Editing a nanobody against a Tardiphaga cold shock protein

The target is a CspA family cold shock protein from Tardiphaga.

Target sequence: MSDNLTNDGTVFIDGIQAGPVFYWLTLVEETGSVIAEGCISASEELMLRIAASEQVKLQLDEGPTFSLEIEGGASGTRWIRLSKL

Starting nanobody, numbered sequentially rather than by an antibody scheme: QVQLQESGGGLVQPGGSLRLSCAASGFTVGSNPMGWFRQAPGKEREFVAASDFSEGSTNYADSVKGRFTISTDNAKNTVYLQMNSLNSGDTAVYYCAALVPDSGSSSGPPGKLYWGQGTQVTVSS

A model of the two together, with the target as the first chain:
């Protein structure tokens, strides 16, 4: 049994709100910077912009904001990692 | 209900090959995101490979590109990770993961993220 956080979120690219995503996350208990891993889904256009950028952040629904890294290329649903800012 | 079971790990010499299997039950492989991850002792779990088989797209971590291949056998409802040219940096527990749609959901919320128990791969020097 794993704990999942699943909800709508907002992506910011270079500090500017870029659009909505939906996320599925498993929280990680580590001393390192990674706090969660899982998936996001978004429009193809937003996913391409995310994949092309180095300064991407995800704000969880009514919650904190983390650094976002795509583990692979952009498409409908992709694997991601969230880290402390 | 949904379960993922990895197998195929073991001890292998540098330069050798292994094929890991991830047998799925409770859902049908081939129309959902699937991934392989690994965790070496004292390190954070890291991404290895992923596929959205419905779109035919695959992605690999840079450290494994050209050496590892993700694939499926739909008849066996199983996802594979073929690992070639193994080196000591590949020593880890390997995990299979899946994003599985909710049963009966036609327009509702997305599914859940599931992880397997892991299988140990050891590359001896």
């Amino acid at each position: 049994m794993s704990d999942n956080l699943t909800n709508d979120g907002t992506v910011f690219i270079d500090g500017i709100q870029a659009g909505p995503v939906f996320y599925w996350l498993t929280l990680v208990e580590e001393t390192g910077s990674v706090i969660a891993e899982g998936c996001i889904s978004a429009s193809e256009e937003l996913m391409l912009r995310i994949a092309a950028s180095e300064q991407v952040k995800l704000q969880l629904d009514e919650g904190p904001t983390f650094s976002l890294e795509i583990e692979g290329g952009a498409s409908g649903t992709r694997w991601i990692r969230l880290s402390k800012l | 209900q949904v379960q993922l079971q990895e197998s195929g790990g073991g001890l292998v010499q540098p330069g050798g090959s292994l094929r890991l299997s991830c047998a799925a039950s409770g859902f049908t492989v081939g129309s959902n995101p699937m991934g392989w991850f690994r965790q070496a002792p004292g390190k954070e779990r890291e991404f290895v490979a992923a596929s959205d088989f419905s779109e035919g797209s695959t992605n690999y971590a840079d450290s494994v590109k050209g050496r590892f291949t993700i694939s499926t056998d739909n008849a066996k409802n199983t996802v594979y990770l073929q690992m070639n040219s193994l080196n000591s940096g590949d020593t880890a527990v390997y995990y299979c993961a899946a994003l599985v749609p909710d049963s009966g959901s036609s327009s509702g919320p997305p599914g859940k993220l599931y992880w397997g128990q892991g299988t140990q791969v050891t590359v001896s020097s």

All structures and binding outcomes here are computed predictions, not assay results.

The first candidate makes the edit L99F in the nanobody's CDR3 loop, where leucine rests against the target's W24 and C39. It is expected to be a much weaker binder. No reliable pose emerges, which suggests that this spot fits leucine's shape and cannot take a flat ring.

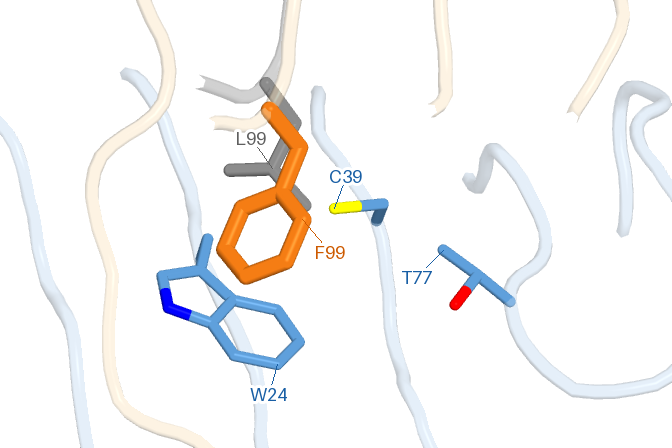
L99F with the old side chain in gray, the new one in orange, and target W24, C39 and T77 in blue. Here and below, any dashes link polar atoms that lie close in one sampled model; the text counts only contacts that most of the models share.

Next, P33L and G35N in CDR1 come with S57H in CDR2 and P110Y in CDR3. P33 lies against target T77, G35 grazes target W79, S57 has no steady partner, and P110 meets target F22 and W24. The set is predicted to be very harmful. The binding arrangement becomes uncertain, perhaps because replacing two prolines and a glycine reshapes the backbone.

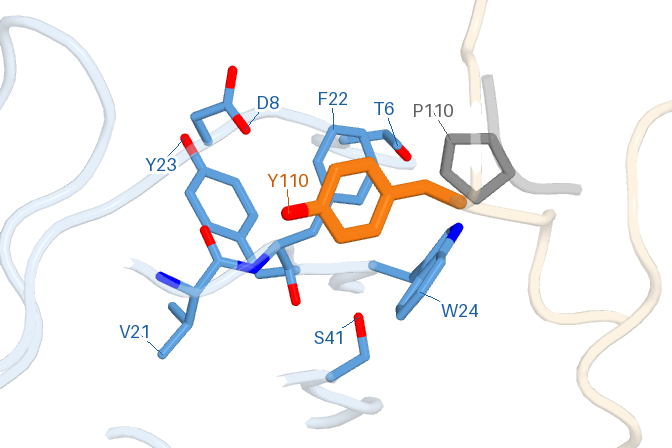
P110Y, overlaid on the earlier pose, near target F22, Y23 and W24.

N59S changes a CDR2 asparagine that touches target G72 and G73 and hydrogen bonds to the G73 backbone. This candidate is expected to be a stronger binder and becomes the best design so far. Serine makes the same contacts, so they do not explain the gain, though a shorter polar side chain may settle more easily against these glycines.

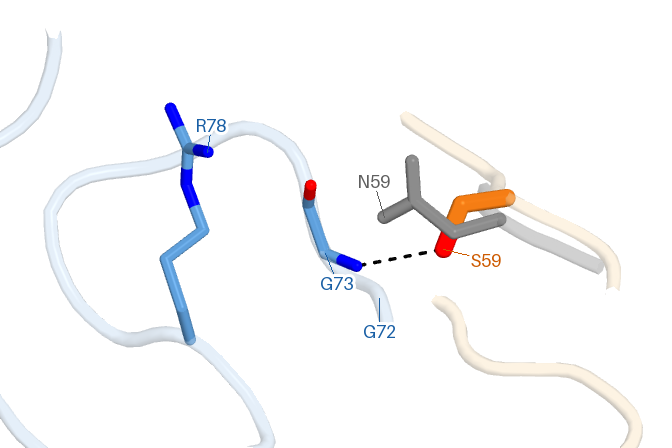
N59S beside target G72, G73 and R78.

With S59 carried forward, L99Y replaces the leucine on target W24 and C39. The edit is predicted to be very harmful. As with phenylalanine, no convincing complex forms, so the ring is probably the wrong shape with or without a hydroxyl.

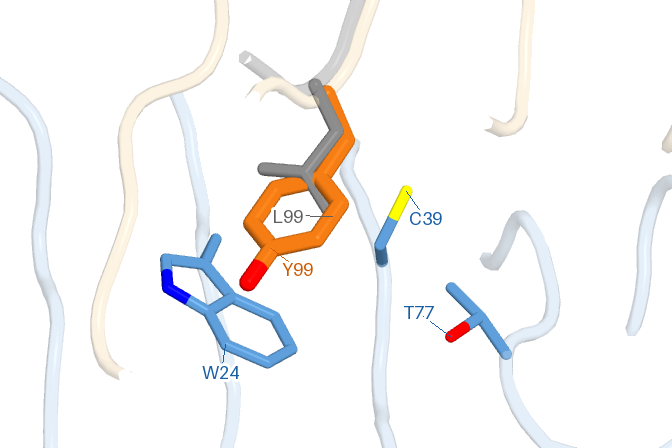
L99Y beside target W24, C39 and T77.

G108N adds a side chain to a CDR3 glycine with no lasting target contact. It is predicted to be harmless but no improvement, and is not kept. The asparagine finds no steady partner either, while the binder's P110 slips off target W24.

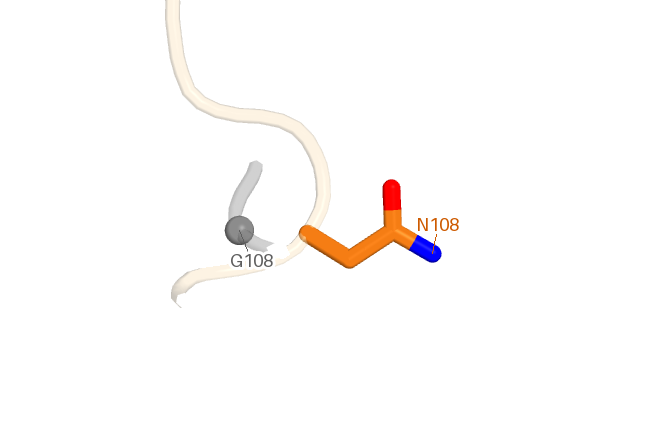
G108N, with no target residue close enough to draw.

Another candidate combines A50N in CDR2 with A97F, L99S and P109L in CDR3. A50 brushes target G73 and W79, A97 sits on target W79, L99 on target W24 and C39, and P109 on target F22. A much weaker binder is expected, with no dependable pose. Crowding at position 97 and lost hydrophobic contact at 99 are plausible causes, but neither is isolated.

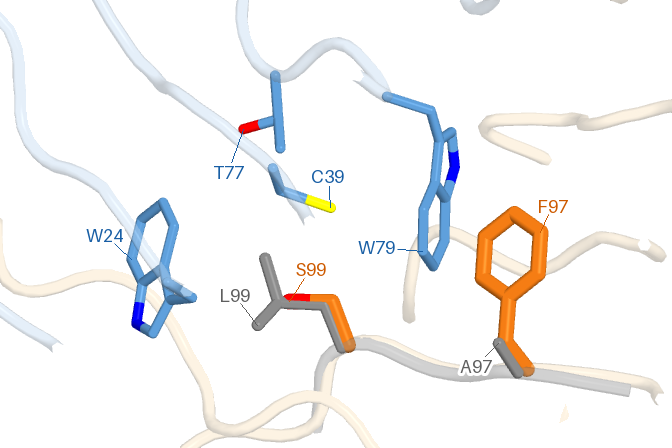
L99S and A97F, overlaid on the earlier pose, near target W24, C39 and W79.

P109M swaps the proline on target F22 for a flexible methionine. Predicted binding is about the same, so the edit is set aside. Methionine reaches both F22 and W24 on the target, but the binder's P110 loses a backbone hydrogen bond to W24, and the two effects may cancel.

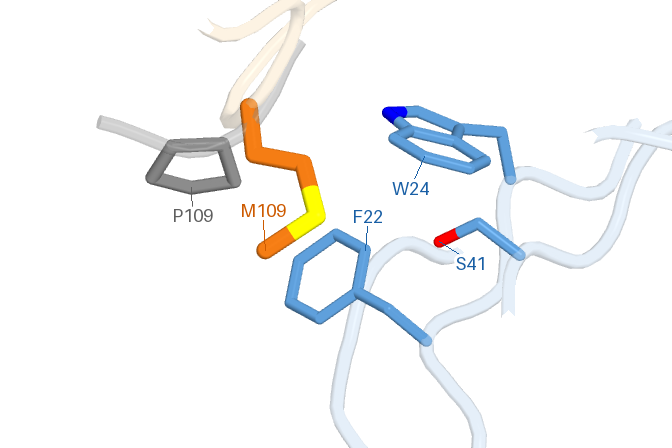
P109M beside target F22, W24 and S41.

L99M puts an unbranched side chain in place of the leucine against target W24 and C39. This is expected to be a weaker binder. Methionine keeps both partners; elsewhere, binder Q39 gains a hydrogen bond to target E30 and binder P110 loses its packing against target W24. Hydrophobicity alone seems insufficient here, and methionine may fill the space less snugly.

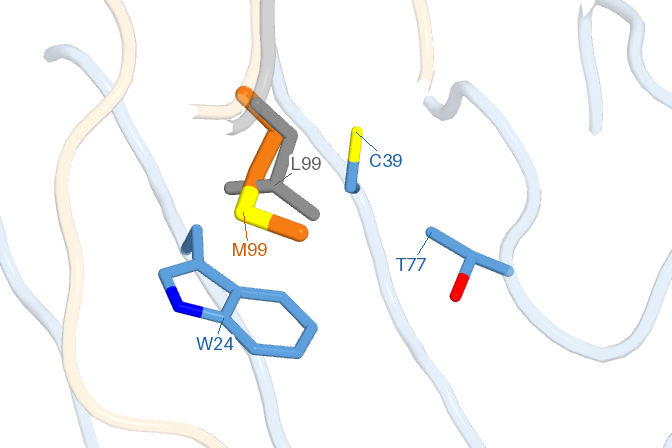
L99M beside target W24, C39 and T77.

The CDR3 edits P101F, G108N, P109M and L113V arrive together. P101 and G108 have no steady partners, P109 touches target F22, and L113 lies against target W24 and W79. The combination is predicted to be helpful, and all four edits enter the best design so far.

F101 now meets target W24, V113 keeps both tryptophan contacts, N108 skims target F22, W24 and S41, and M109 makes a backbone hydrogen bond to target W24. The binder's P110 lets go of that tryptophan, while its Q39 and G111 gain hydrogen bonds to target E30 and T6, respectively. The new aromatic contact is an appealing explanation, since G108N and P109M each changed little alone, but no single edit can be credited.

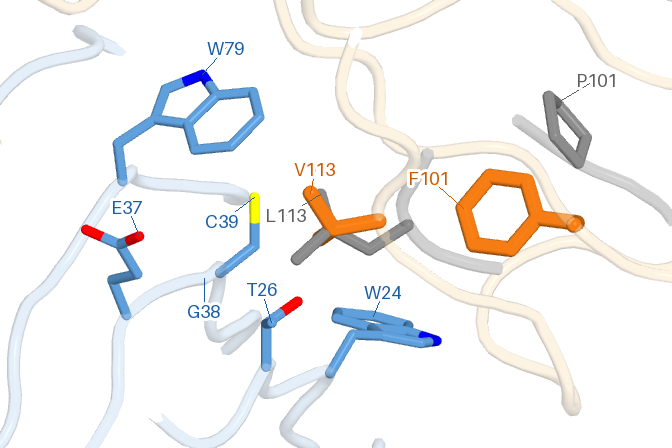
L113V and P101F near target W24, C39 and W79.

G30I alters a CDR1 glycine that has no regular contact with the target. The edit is predicted to be harmless, with no gain, and is left behind. Isoleucine makes no steady contact either, which probably explains the indifference.

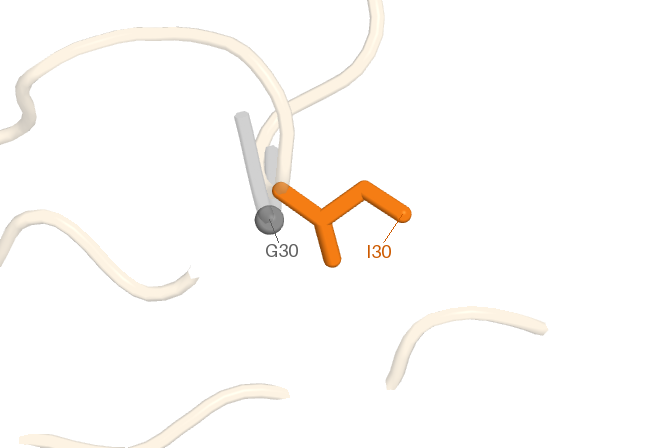
G30I, with no target residue near enough to show.

K112R exchanges a CDR3 lysine resting on target N4 for arginine. A similarly strong binder is expected, and lysine stays. Arginine only brushes target S2, N4 and W24, and binder Q39 loses its bond to target E30, suggesting that this bond matters little.

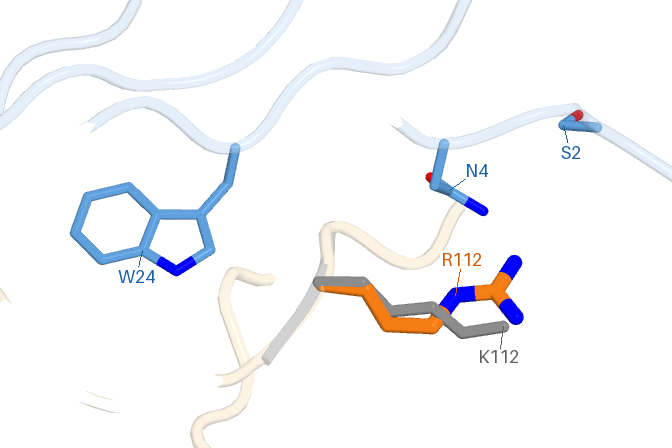
K112R beside target S2, N4 and W24.

L99Y returns in the remodelled CDR3, where leucine still contacts target W24 and C39. Again it is predicted to be very harmful, leaving no credible pose. The neighboring edits apparently have not made this site suit a ring.

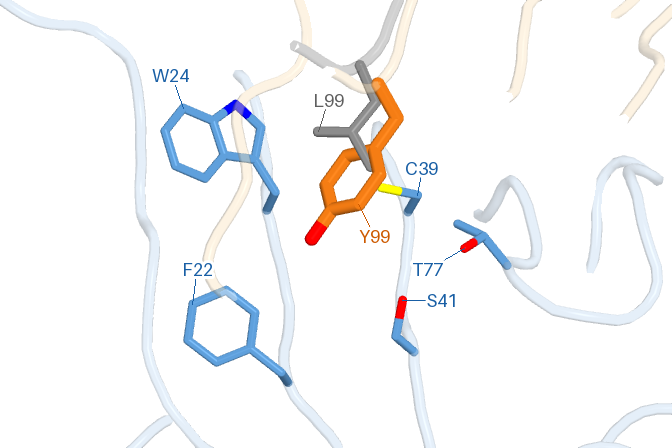
L99Y among target F22, W24, C39, S41 and T77.

G111P replaces a CDR3 glycine that makes a backbone hydrogen bond with target T6. The candidate is expected to be a much weaker binder and cannot be placed reliably. Proline lacks a backbone NH and cannot adopt many of glycine's conformations, and either limitation could disrupt the loop.

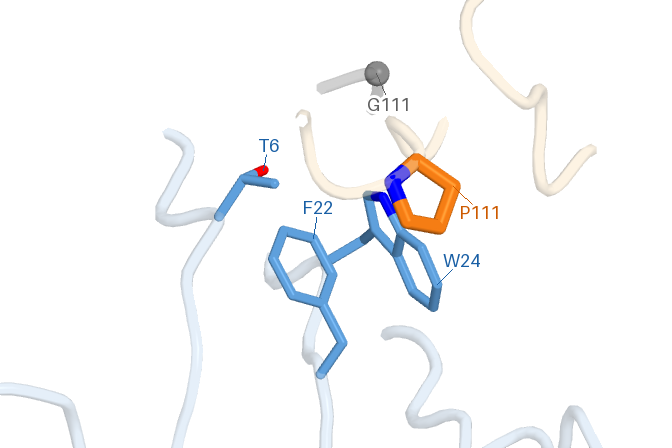
G111P, overlaid on the earlier pose, near target T6, F22 and W24.

P33M, D52Q, S57V and N108V span all three CDRs. P33 rests on target T77, while the others touch lightly: D52 at target S75, S57 at target A74, and N108 at target F22, W24 and S41. Together they are predicted to be very harmful, with no trustworthy pose. Both sets that replace P33 have fared badly, but their other edits could be responsible.

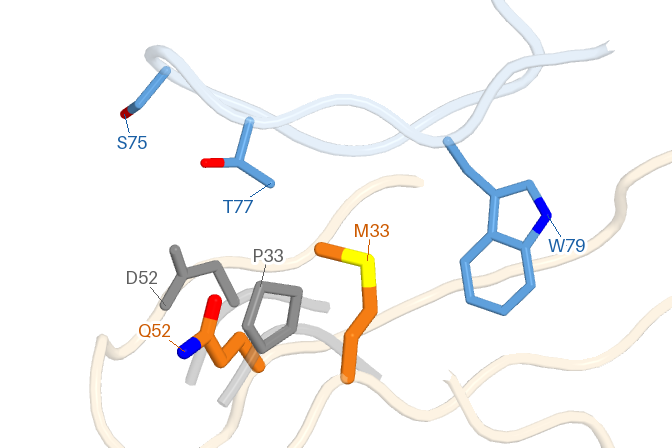
P33M and D52Q near target S75, T77 and W79.

The next candidate carries S59A, A97P, L99I and G111S. S59 hydrogen bonds to the target's G73 backbone, A97 contacts target W79, L99 meets target W24 and C39, and G111 bonds to target T6. A much weaker binder is expected, and its placement is unresolved. Losing the serine hydroxyl or forcing proline into the base of CDR3 could contribute, though the four effects cannot be separated.

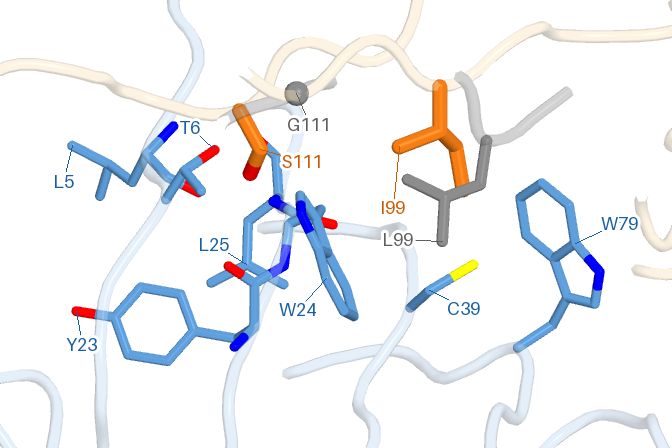
L99I and G111S, overlaid on the earlier pose, near target T6, W24, C39 and W79.

P110G removes a CDR3 proline that by now has no steady target contact. It is predicted to be helpful and joins the best design so far. Glycine has no steady partner either, but binder N108 now nestles against target W24 and takes over the backbone hydrogen bond from binder M109. The bonds from binder Q39 and G111 to target E30 and T6 disappear. Added flexibility may let the loop settle better around the tryptophan.

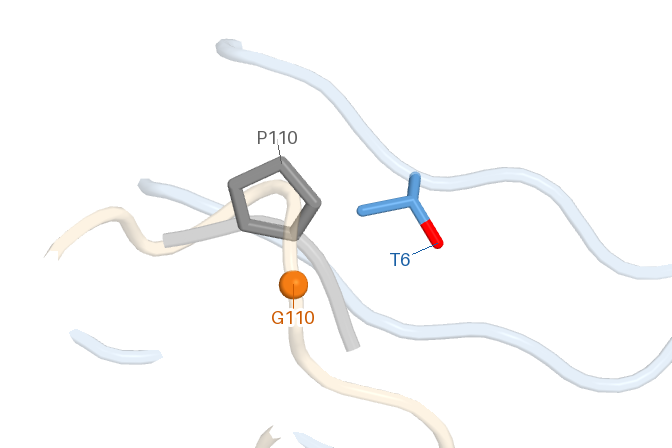
P110G near target T6.

L99I, now alone, shifts the branch point of the side chain lying on target W24 and C39. The edit is predicted to be very harmful. Isoleucine keeps both partners and adds target W79, and binder G111 regains its bond to target T6, so the contacts do not explain the loss. Branching next to the backbone may strain the fit.

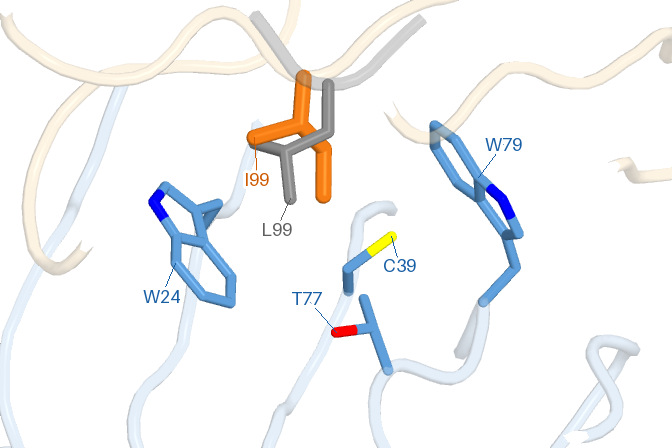
L99I beside target W24, C39, T77 and W79.

V113W enlarges the CDR3 valine that touches target W24 and W79. This candidate is expected to be a much weaker binder. No clear pose results, probably because there is too little room for another tryptophan beside the target's pair.

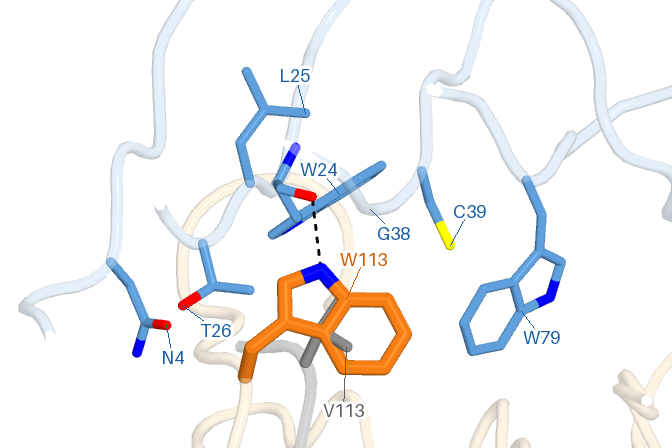
V113W among target W24, T26, C39 and W79.

The best design overall carries N59S, P101F, G108N, P109M, P110G and L113V, and is expected to be a much stronger binder than the starting nanobody.

Final sequence: QVQLQESGGGLVQPGGSLRLSCAASGFTVGSNPMGWFRQAPGKEREFVAASDFSEGSTSYADSVKGRFTISTDNAKNTVYLQMNSLNSGDTAVYYCAALVFDSGSSSNMGGKVYWGQGTQVTVSS

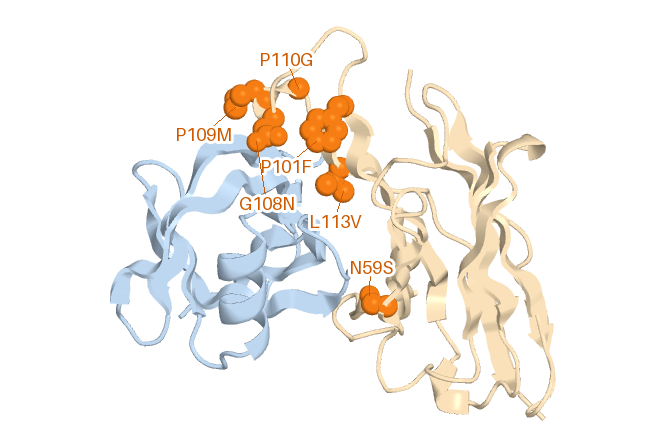
The final complex, with the target in pale blue, the binder in pale orange and the changed side chains as orange spheres.

For this target, the predictions favor closely fitted hydrophobic contact around its W24 and W79. Binder position 99 wants leucine: methionine is predicted to be harmful, and isoleucine, phenylalanine and tyrosine much more so. Around it, the favored binder has a small A97, a compact V113 and an aromatic F101, with N108 and M109 covering target F22, although these residues' separate contributions are unresolved.

The predictions also favor a small hydrogen-bonding serine at binder position 59, facing target G73, and glycine at binder positions 110 and 111. In the modelled complex, binder P33 rests on target T77, and the unedited framework supplies F37 against target W79, F47 against target E71, a hydrogen bond from W115 to target T26, and salt bridges from E44 and R45 to target R81 and E37, respectively. The clearest things to avoid in the binder are a reshaped side chain at 99, proline at 111 and tryptophan at 113.